Q: What is the target?

A: Deoxyribose-phosphate aldolase from a bilaterian animal, an enzyme that splits a sugar phosphate derived from DNA breakdown.

Q: The target sequence is: MPAWPWGSLTGRGLNMTITTTTLGKGVSQLAFDEGWLEQVHVNLPGANRRAQEILAGRSLKKQWQVAWQLRAVTLIDLTTLSGDDGPSNVRRLCCKAKRPVRQDLLDALGLSHKELTVAAVCVYPSRVADAVGTLKSIGCDIPVASVATGFPSGQTGLWSRLDEIRQAVAAGAKEIDIVVNRTLVLSAKWNELYQELRTCRQACGEAHMKTILAVGELGSLTNVYRASLVAMMAGSDFIKTSTGKETVNATFPAGVVMTRAIWEYYQRTGFKVGFKPAGGIRTAKDALCWLTLIAEELGIEWLQPELFRLGASSLLLDIERQIFTHVTGRYAAAQDFAMA

The starting binder, a 93-residue minibinder, is: MSSIFDLFRILLELGQSDDPEDKKEFRRILRYFKKNTKEFSREARRAYKKNGGSSDNSDENLYLFFAEFVEGIDDDDEDDIEDLLLFLDIVLI

The two are predicted to dock like this:
Amino acid sequence: MPAWPWGSLTGRGLNMTITTTTLGKGVSQLAFDEGWLEQVHVNLPGANRRAQEILAGRSLKKQWQVAWQLRAVTLIDLTTLSGDDGPSNVRRLCCKAKRPVRQDLLDALGLSHKELTVAAVCVYPSRVADAVGTLKSIGCDIPVASVATGFPSGQTGLWSRLDEIRQAVAAGAKEIDIVVNRTLVLSAKWNELYQELRTCRQACGEAHMKTILAVGELGSLTNVYRASLVAMMAGSDFIKTSTGKETVNATFPAGVVMTRAIWEYYQRTGFKVGFKPAGGIRTAKDALCWLTLIAEELGIEWLQPELFRLGASSLLLDIERQIFTHVTGRYAAAQDFAMA
Amino acid sequence: MSSIFDLFRILLELGQSDDPEDKKEFRRILRYFKKNTKEFSREARRAYKKNGGSSDNSDENLYLFFAEFVEGIDDDDEDDIEDLLLFLDIVLI
């Protein structure tokens, strides 16, 4: 690993200050250690430069983009979060989640035998039962994720936020996307943030917790890094950039910062925490940029549903269009040979 | 070799290995396909036409998809090798 230009001390094997515990499926929880946060200083121009270097330094040949696009499909949390959501549009979402790419395109790629699905469907808590029921009825066993904790603002009382988690889990959600209390970040009340997130982790039980930072609302990339560490110490299975409802959502510089926090946490503890950018990811090009960032910062090992998700509602349509263009171009070329 | 999936599994395992002998075998197989890719693509297209272009041509279509990768690969470029391994992984899941 090349050293960051910001000279962080976080790679120095401070493992002796860490107490690990295992909570739920494959996630550790550590005692809160404010010392990790005091060493953090993020250089905004450095993060910007690294993001630009990653995106400029790796080009995907056009013919090869389809494999990356297929990988991106398997990493989507396919999402509907509208006030008018009901059973019928949730059913359509679940059907699309099971068959995200048209069968004729899969056939043309030699993938007829594969049940290529998205990673999860993501809904409001009141729609969880609809999604769970639909996925069971169509023989699809991908997880249902629910947002919770007063999504998107997180500005409801703690009791209500915890009860929302419990209701979603009881309805069958296997993953819970929770929103941090941004006021605690902005006022630097890191221990209080840790305690709230730990309580949320406990309410999730066996469900995976994805902790939404709302990176555009935290005041600085240093706060993004610090909130990332606190969320991971509290037992988050994923750290997630944004709700999709903020003015600024997923950005590549924030992605660099969050993945570096994940890497530090992994280096110091041995535990791999997942990453989920969300909000504004609408094109295949955007998705491939995120996959490239992950490959460069964490390695291709993270390009699996257990460690990486794309939170998106409209991305899949664009990916399917790109695959269609590739497939029709191939058959058109084959038919253009002289048949005389 | 019993199927194209058996080949892809072997190639993925070799390409992911830290053993120098596995890396050598991986590159030998890859170079073999690079050398023969136009012939394999022509045979796959011929078989595809003979079978009427149906979904039953999945092995032919998969060879064509794989051939698109191999024709452009630089086996000394680590990014190209990563892209190939990602292709093999997505096909095998």
């Amino acid at each position: 690993m090349p050293a960051w230009p910001w000279g962080s001390l976080t790679g120095r094997g401070l493992n002796m200050t860490i107490t690990t515990t295992t909570l739920g499926k494959g996630v550790s929880q550590l005692a809160f250690d404010e010392g990790w946060l005091e060493q953090v200083h993020v250089n905004l121009p450095g993060a910007n430069r690294r993001a630009q270097e990653i995106l400029a330094g790796r080009s995907l040949k056009k013919q090869w983009q389809v494999a990356w696009q297929l990988r991106a499909v398997t990493l989507i949390d396919l999402t509907t979060l509208s006030g008018d959501d009901g059973p019928s549009n949730v059913r359509r979402l679940c059907c699309k989640a099971k068959r995200p790419v048209r069968q004729d395109l899969l056939d043309a790629l030699g993938l007829s035998h594969k049940e290529l699905t998205v990673a999860a469907v993501c809904v409001y808590p009141s729609r969880v039962a609809d999604a769970v029921g639909t996925l069971k009825s169509i023989g699809c066993d991908i997880p249902v994720a629910s947002v919770a904790t007063g999504f998107p603002s997180g500005q409801t009382g703690l009791w209500s936020r915890l009860d929302e988690i419990r209701q979603a889990v009881a309805a069958g959600a296997k993953e819970i996307d929770i929103v941090v209390n941004r006021t605690l970040v902005l006022s630097a009340k890191w221990n209080e943030l840790y305690q709230e997130l730990r309580t949320c982790r406990q309410a999730c039980g066996e469900a995976h917790m994805k902790t939404i930072l709302a990176v555009g609302e935290l005041g600085s990339l240093t706060n993004v890094y610090r909130a990332s560490l606190v969320a991971m110490m509290a037992g988050s299975d994923f750290i997630k950039t944004s709700t999709g409802k903020e003015t600024v959502n997923a950005t590549f510089p924030a992605g660099v910062v969050m993945t570096r926090a994940i890497w530090e946490y992994y280096q110091r503890t041995g535990f791999k925490v997942g990453f989920k950018p969300a909000g504004g990811i609408r094109t295949a090009k955007d998705a491939l940029c995120w996959l490239t960032l992950i490959a460069e910062e964490l390695g291709i090992e993270w390009l699996q549903p257990e460690l990486f998700r794309l939170g998106a509602s409209s991305l899949l349509l664009d990916i399917e269009r790109q695959i269609f263009t590739h497939v029709t171009g191939r058959y058109a070329a084959a038919q253009d040979f002289a048949m005389a | 070799m019993s199927s194209i999936f058996d080949l892809f599994r072997i190639l993925l395992e070799l390409g992911q290995s830290d053993d120098p002998e596995d890396k050598k075998e991986f590159r030998r197989i890859l170079r073999y396909f690079k050398k023969n890719t136009k012939e394999f693509s022509r045979e796959a297209r011929r078989a595809y036409k003979k079978n009427g272009g149906s979904s039953d041509n999945s092995d032919e279509n998969l060879y064509l998809f794989f051939a698109e990768f191999v024709e452009g690969i630089d086996d000394d470029d680590e990014d190209d090798i990563e892209d190939l391994l990602l292709f093999l992984d997505i096909v095998l899941i």

Where does it sit?

A: Mainly its third and fourth helices lie against the target helix bearing W64, A67, W68, L70 and R71, and reach the nearby target residues R58, K61 and D107 to K114. Every structure and binding verdict here comes from computation, not experiment. Each mutant of the binder is compared with the baseline, the best design so far.

Q: Binder R45 grazes target A334 and F337, F87 rests on target A67, and L92 makes a backbone hydrogen bond with target K114. R45K, F87D and L92Y: keep or toss?

A: Toss; predicted binding is far worse, with no reliable pose. Putting a charge against nonpolar A67 is a plausible cause, but the substitutions cannot be separated.

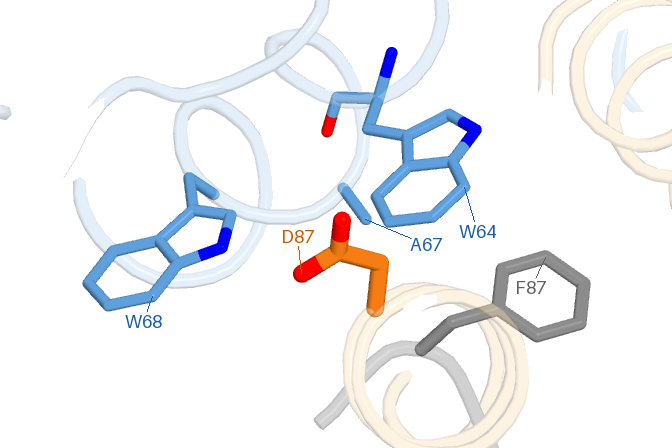
F87D laid onto the earlier pose near target W64, A67 and W68, with the old side chain gray, the new one orange and target residues blue. Dashes in these pictures mark polar contacts in a single prediction; the text goes by what most predictions agree on, which may be fewer bonds.

Q: Binder F5 lies against target H113, L64 brushes target R330, and D80 forms a salt bridge with target K61 while touching W64. True or false: F5M, L64A and D80L together weaken binding.

A: True, predicted binding is much weaker, and the complex cannot be modelled confidently. Leucine cannot pair with lysine's charge, though the other substitutions may matter too.

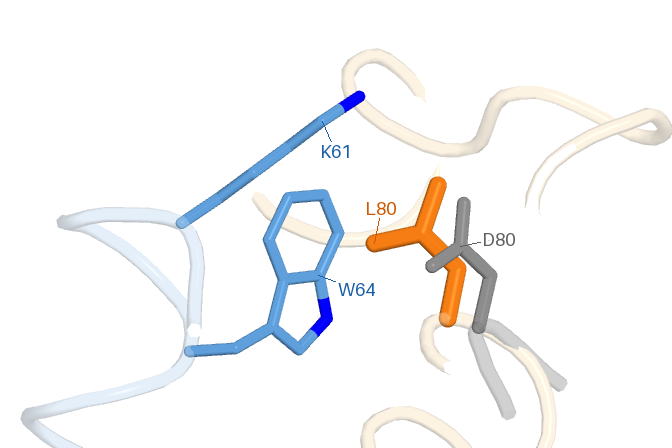
D80L beside target K61 and W64.

Q: Binder N61 hydrogen-bonds to target Y331 and the D107 backbone, and touches A108. I93 makes a backbone hydrogen bond with target K114. Do N61F, D80A and I93Y make the association less stable?

A: Yes, far less stable in the prediction, with no dependable pose. Phenylalanine and alanine lack the polar groups that binder N61 and D80 use, which may contribute.

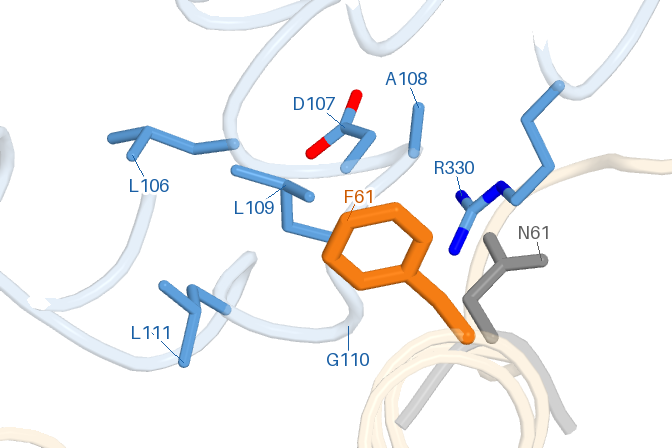
N61F laid onto the earlier pose near target D107, A108 and G110.

Q: Binder F65 nestles against target V66, L70 and L109, and F69 against target W64 and A67. My colleague thinks F65W, F69I and I93L together bind more poorly than the baseline. Is that so?

A: No, predicted binding is comparable. Binder W65 hydrogen-bonds to the target Q63 backbone and touches V66, A67 and L109. I69 meets target Q63 and W64, and L93 keeps the backbone bond. Binder E68 loses its hydrogen bond to target H326, so gains and losses may cancel. The baseline stays.

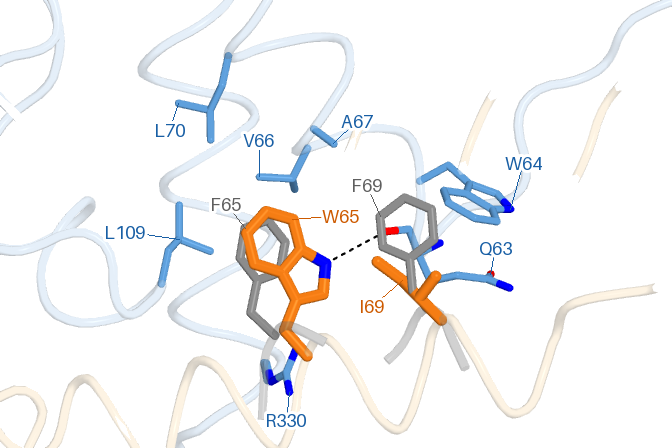
F65W and F69I among target Q63, W64, V66, A67, L70 and L109.

Q: Binder E82 forms a salt bridge with target R58 and leans on I300. Is the E82D mutant a better binder?

A: No, they are predicted to be on par, so E82 stays. The shorter aspartate still touches I300 but loses R58. Binder D79 picks up that salt bridge, perhaps compensating.

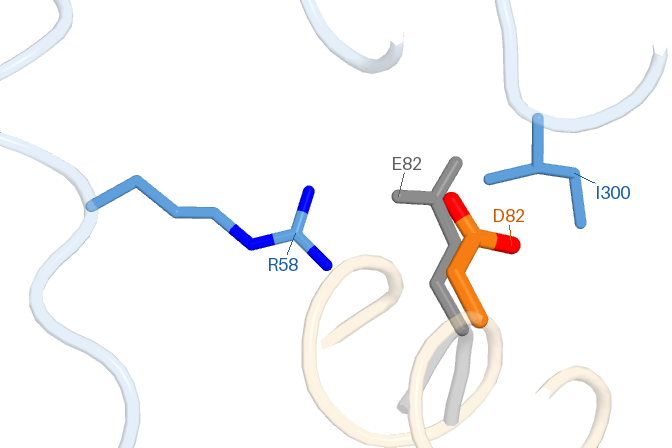
E82D beside target R58 and I300.

Q: Binder F69 sits against target W64 and A67. Which better describes F69W alone: stronger than the baseline, or weaker?

A: Weaker, by prediction, and no trustworthy pose emerges. Since isoleucine is tolerated here in combination, tryptophan may simply be too bulky.

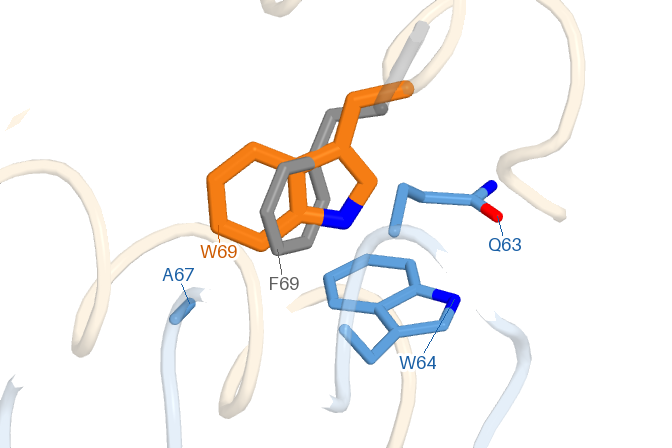
F69W near target Q63, W64 and A67.

Q: Binder D80 pairs with target K61 and touches W64. D80Y by itself: keep or toss?

A: Toss; computed binding worsens and the pose is uncertain. This isolates position 80, where leucine and alanine also appear in poorer mutants. All remove the negative charge, suggesting that it matters in this baseline.

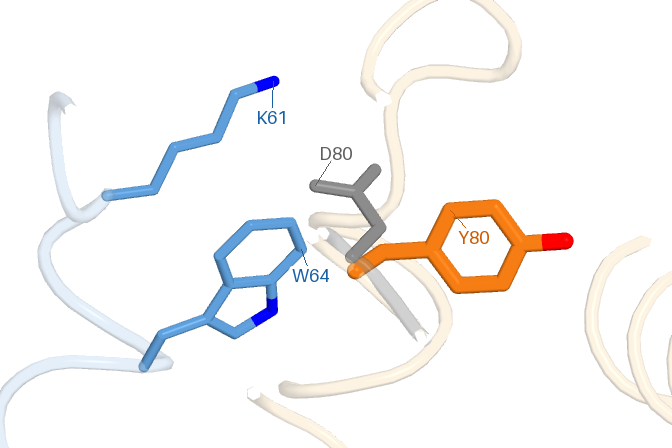
D80Y beside target K61 and W64.

Q: Binder F5, in the first helix, rests on target H113. True or false: F5E makes a weaker binder.

A: False, it is predicted to be stronger and becomes the baseline. E5 forms a salt bridge with target K114, and binder S58 gains a hydrogen bond to the target G110 backbone. An acid probably suits this lysine-bearing loop better than a ring, even though binder R9 now lies near K114's like charge.

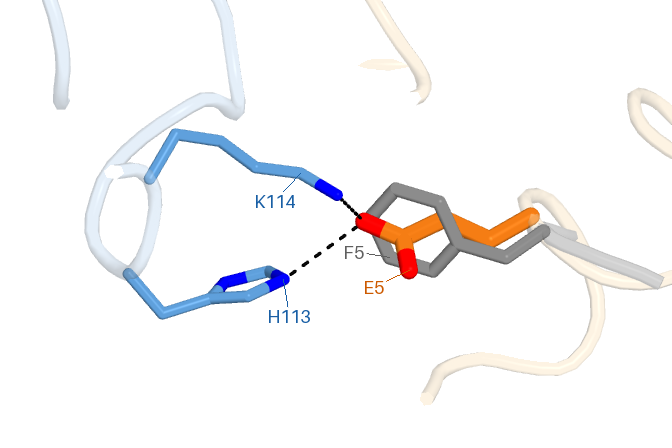
F5E near target H113 and K114.

Q: Binder I90, in the fourth helix, lies against target L70 and R71. Does I90H make the association less stable?

A: Yes, the modelled association is less stable. Histidine keeps those contacts and adds a backbone hydrogen bond with target K114, but binder E5 loses its salt bridge there. A polar ring may fit beside L70 less well than an aliphatic side chain.

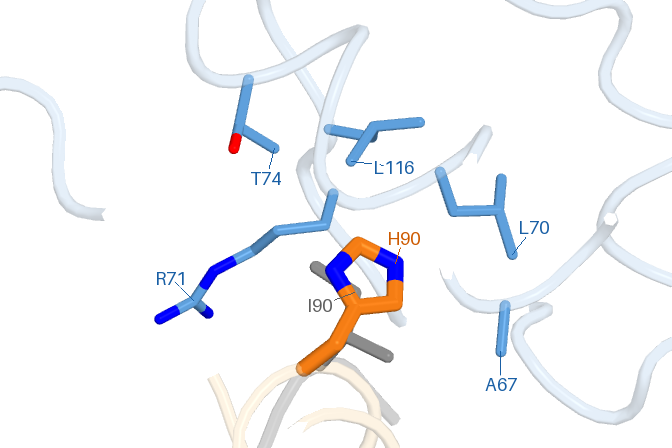
I90H near target A67, L70, R71 and T74.

Q: Binder S55 skims target S112, D83 pairs with target R58 and touches W64 and W68, and I90 meets target L70 and R71. My colleague expects S55D, D83N and I90V together to bind more poorly. Do you agree?

A: No, predicted binding is stronger, and all are carried forward. N83 gives up the salt bridge but stays against both tryptophans, hydrogen-bonding to W68. V90 keeps its partners, while D55 sits near the like charge of target D107. The pose shifts, bringing binder S3 and I4 onto target A3, W4 and P5. That added surface may explain the gain, but no single substitution can be credited.

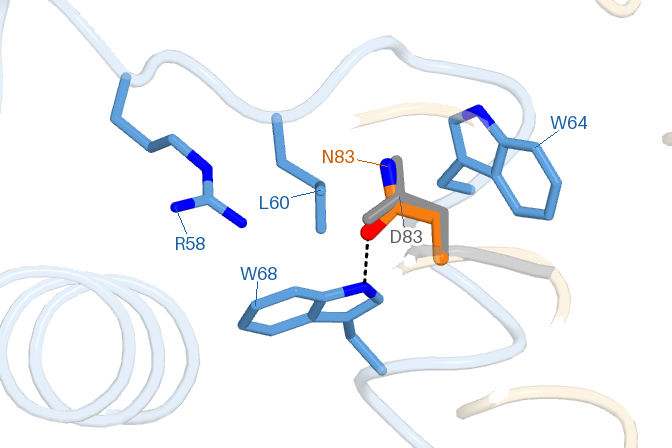
D83N, with the old binder laid onto the new pose, near target R58, L60, W64 and W68.

Q: Binder S3 and R28 hydrogen-bond to the backbones of target A3 and N15, respectively, and E5 pairs with target K114. Is the mutant with S3I, E5A and R28K a better binder?

A: No, it is predicted to be poorer. None of the new residues holds a steady target contact, the pose moves, and binder I4 leaves target P5 and W6. Losing these polar links together probably loosens the edge of the interface.

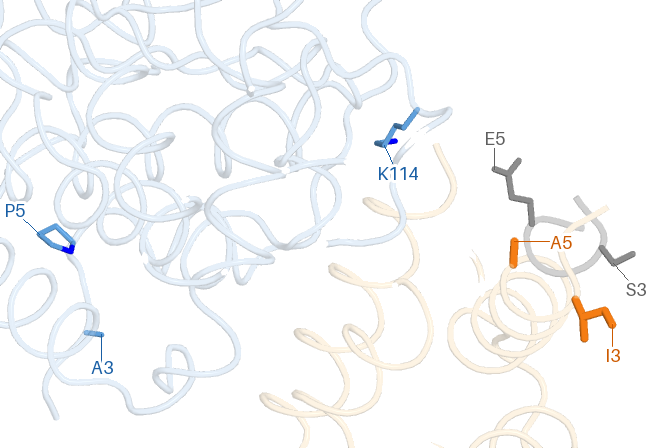
S3I and E5A near target A3, P5 and K114.

Q: Binder E39 lightly touches target R12, E60 lies on target W6, and V90 on target L70 and R71. With E39K, E60I and V90A, is the binder stronger or weaker?

A: Much weaker, in the prediction. Binder K39 and I60 make no lasting target contact, A90 only grazes target A67 and R71, and other contacts with the target's N-terminal stretch disappear. Alanine may be too small at 90, though its share of the loss is unknown.

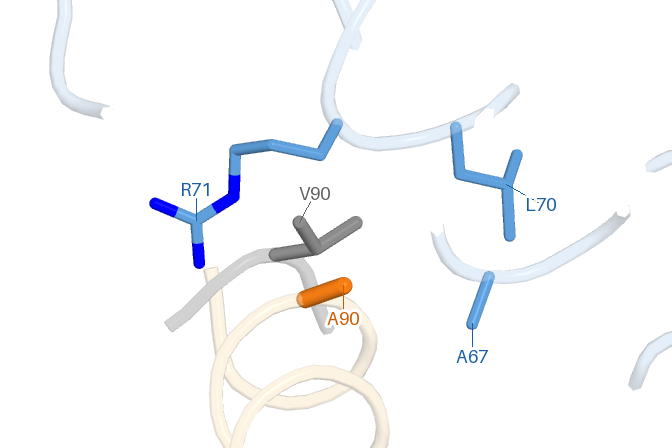
V90A near target A67, L70 and R71.

Q: Binder F65 still occupies the patch of target V66, L70 and L109. F65W alone: keep or toss?

A: Toss; predicted binding worsens. Tryptophan also reaches target A67 and L111, but binder E68 again loses target H326, and binder F69 loses target Q63 and V66. The larger ring may displace its neighbours. The earlier, neutral mutant containing it has a different baseline and a smaller residue at 69, either of which might accommodate it.

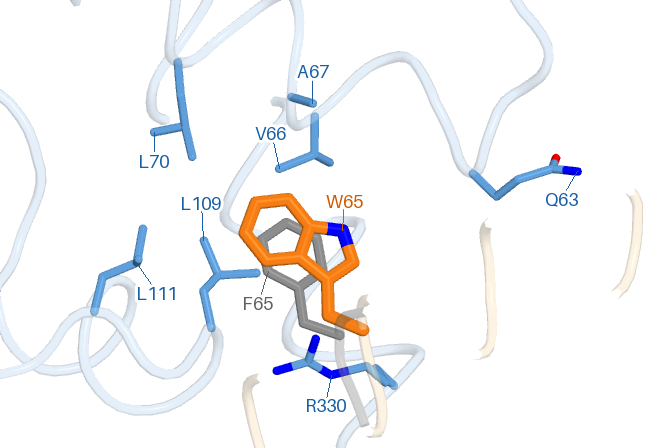
F65W among target V66, A67, L70, L109 and L111.

Q: Binder F69 now touches target Q63, W64, V66 and A67. True or false: F69L makes a weaker binder.

A: False; computed binding barely shifts, and F69 stays. Leucine lies against Q63 and W64 and makes a backbone hydrogen bond with Q63. A moderately sized hydrophobic side chain seems sufficient, aromatic or not.

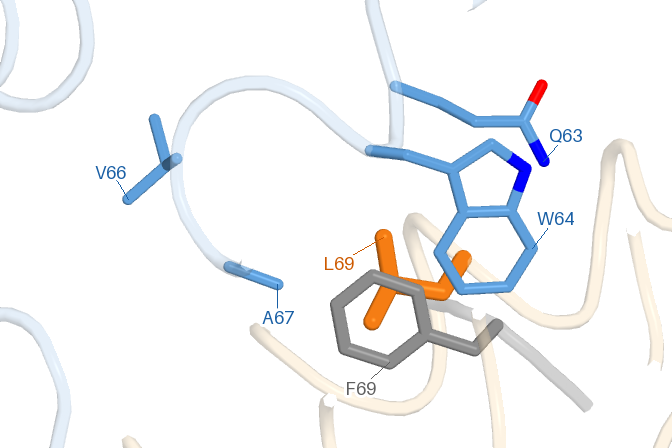
F69L near target Q63, W64, V66 and A67.

Q: Binder I4 rests on target W4, P5 and W6, D79 hardly reaches target R58, and L84 touches target W64. Do I4L, D79R and L84V make the association less stable?

A: No, it is predicted to be more stable, and all are kept. R79 forms a salt bridge with target E296, hydrogen-bonds to the G57 backbone and lies along R58 despite their like charges. Binder L4 just brushes target P5, and V84 has no steady contact. The arginine is the likeliest contributor, since the starting aspartate sits near E296's negative charge, but no mutant isolates it.

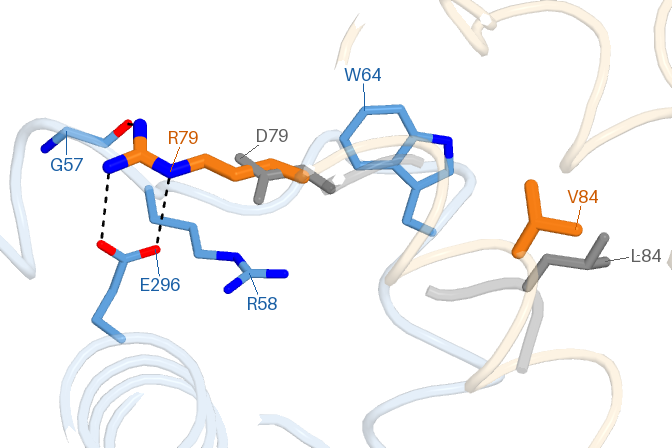
D79R and L84V near target G57, R58, W64 and E296.

Q: Which design is best overall?

A: That last mutant, carrying I4L, F5E, S55D, D79R, D83N, L84V and I90V. Its predicted binding is far better than the start's, with a confidently modelled interface.

Its sequence is: MSSLEDLFRILLELGQSDDPEDKKEFRRILRYFKKNTKEFSREARRAYKKNGGSDDNSDENLYLFFAEFVEGIDDDDERDIENVLLFLDVVLI

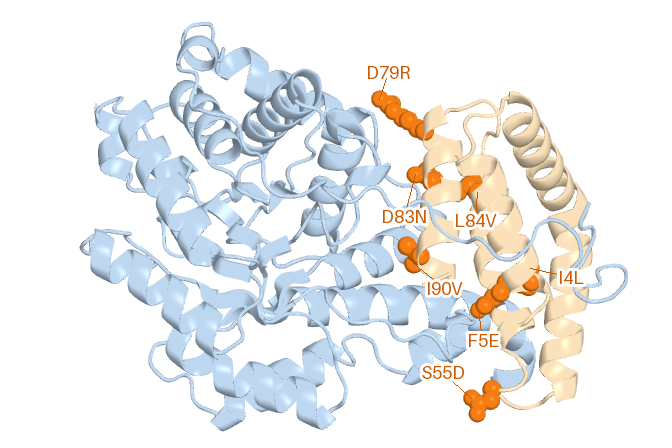
The final complex, with the target pale blue, the binder pale orange and side chains that differ from the start as orange spheres.

Q: What does this target want from a binder?

A: The predictions favor a hydrophobic centre along the target helix from W64 to R71: phenylalanine at binder position 65, phenylalanine or leucine at 69, and valine or isoleucine at 90, supported by L86 and F87. Binder N83 hydrogen-bonds to target W68, and N61 to the target D107 backbone.

Around that centre they favor glutamate at binder position 5 for target K114, aspartate at 80, an acid at 82 near target R58 and, less certainly, arginine at 79 for target E296. Binder D89 pairs with target R71, while F33, F40, E60 and Y63 hold the target's W4 and W6.

As single substitutions, they disfavor tryptophan at binder position 65 or 69, tyrosine at 80 and histidine at 90. Aspartate at 87, phenylalanine at 61 and alanine at 90 are suspect, but appear only alongside other changes.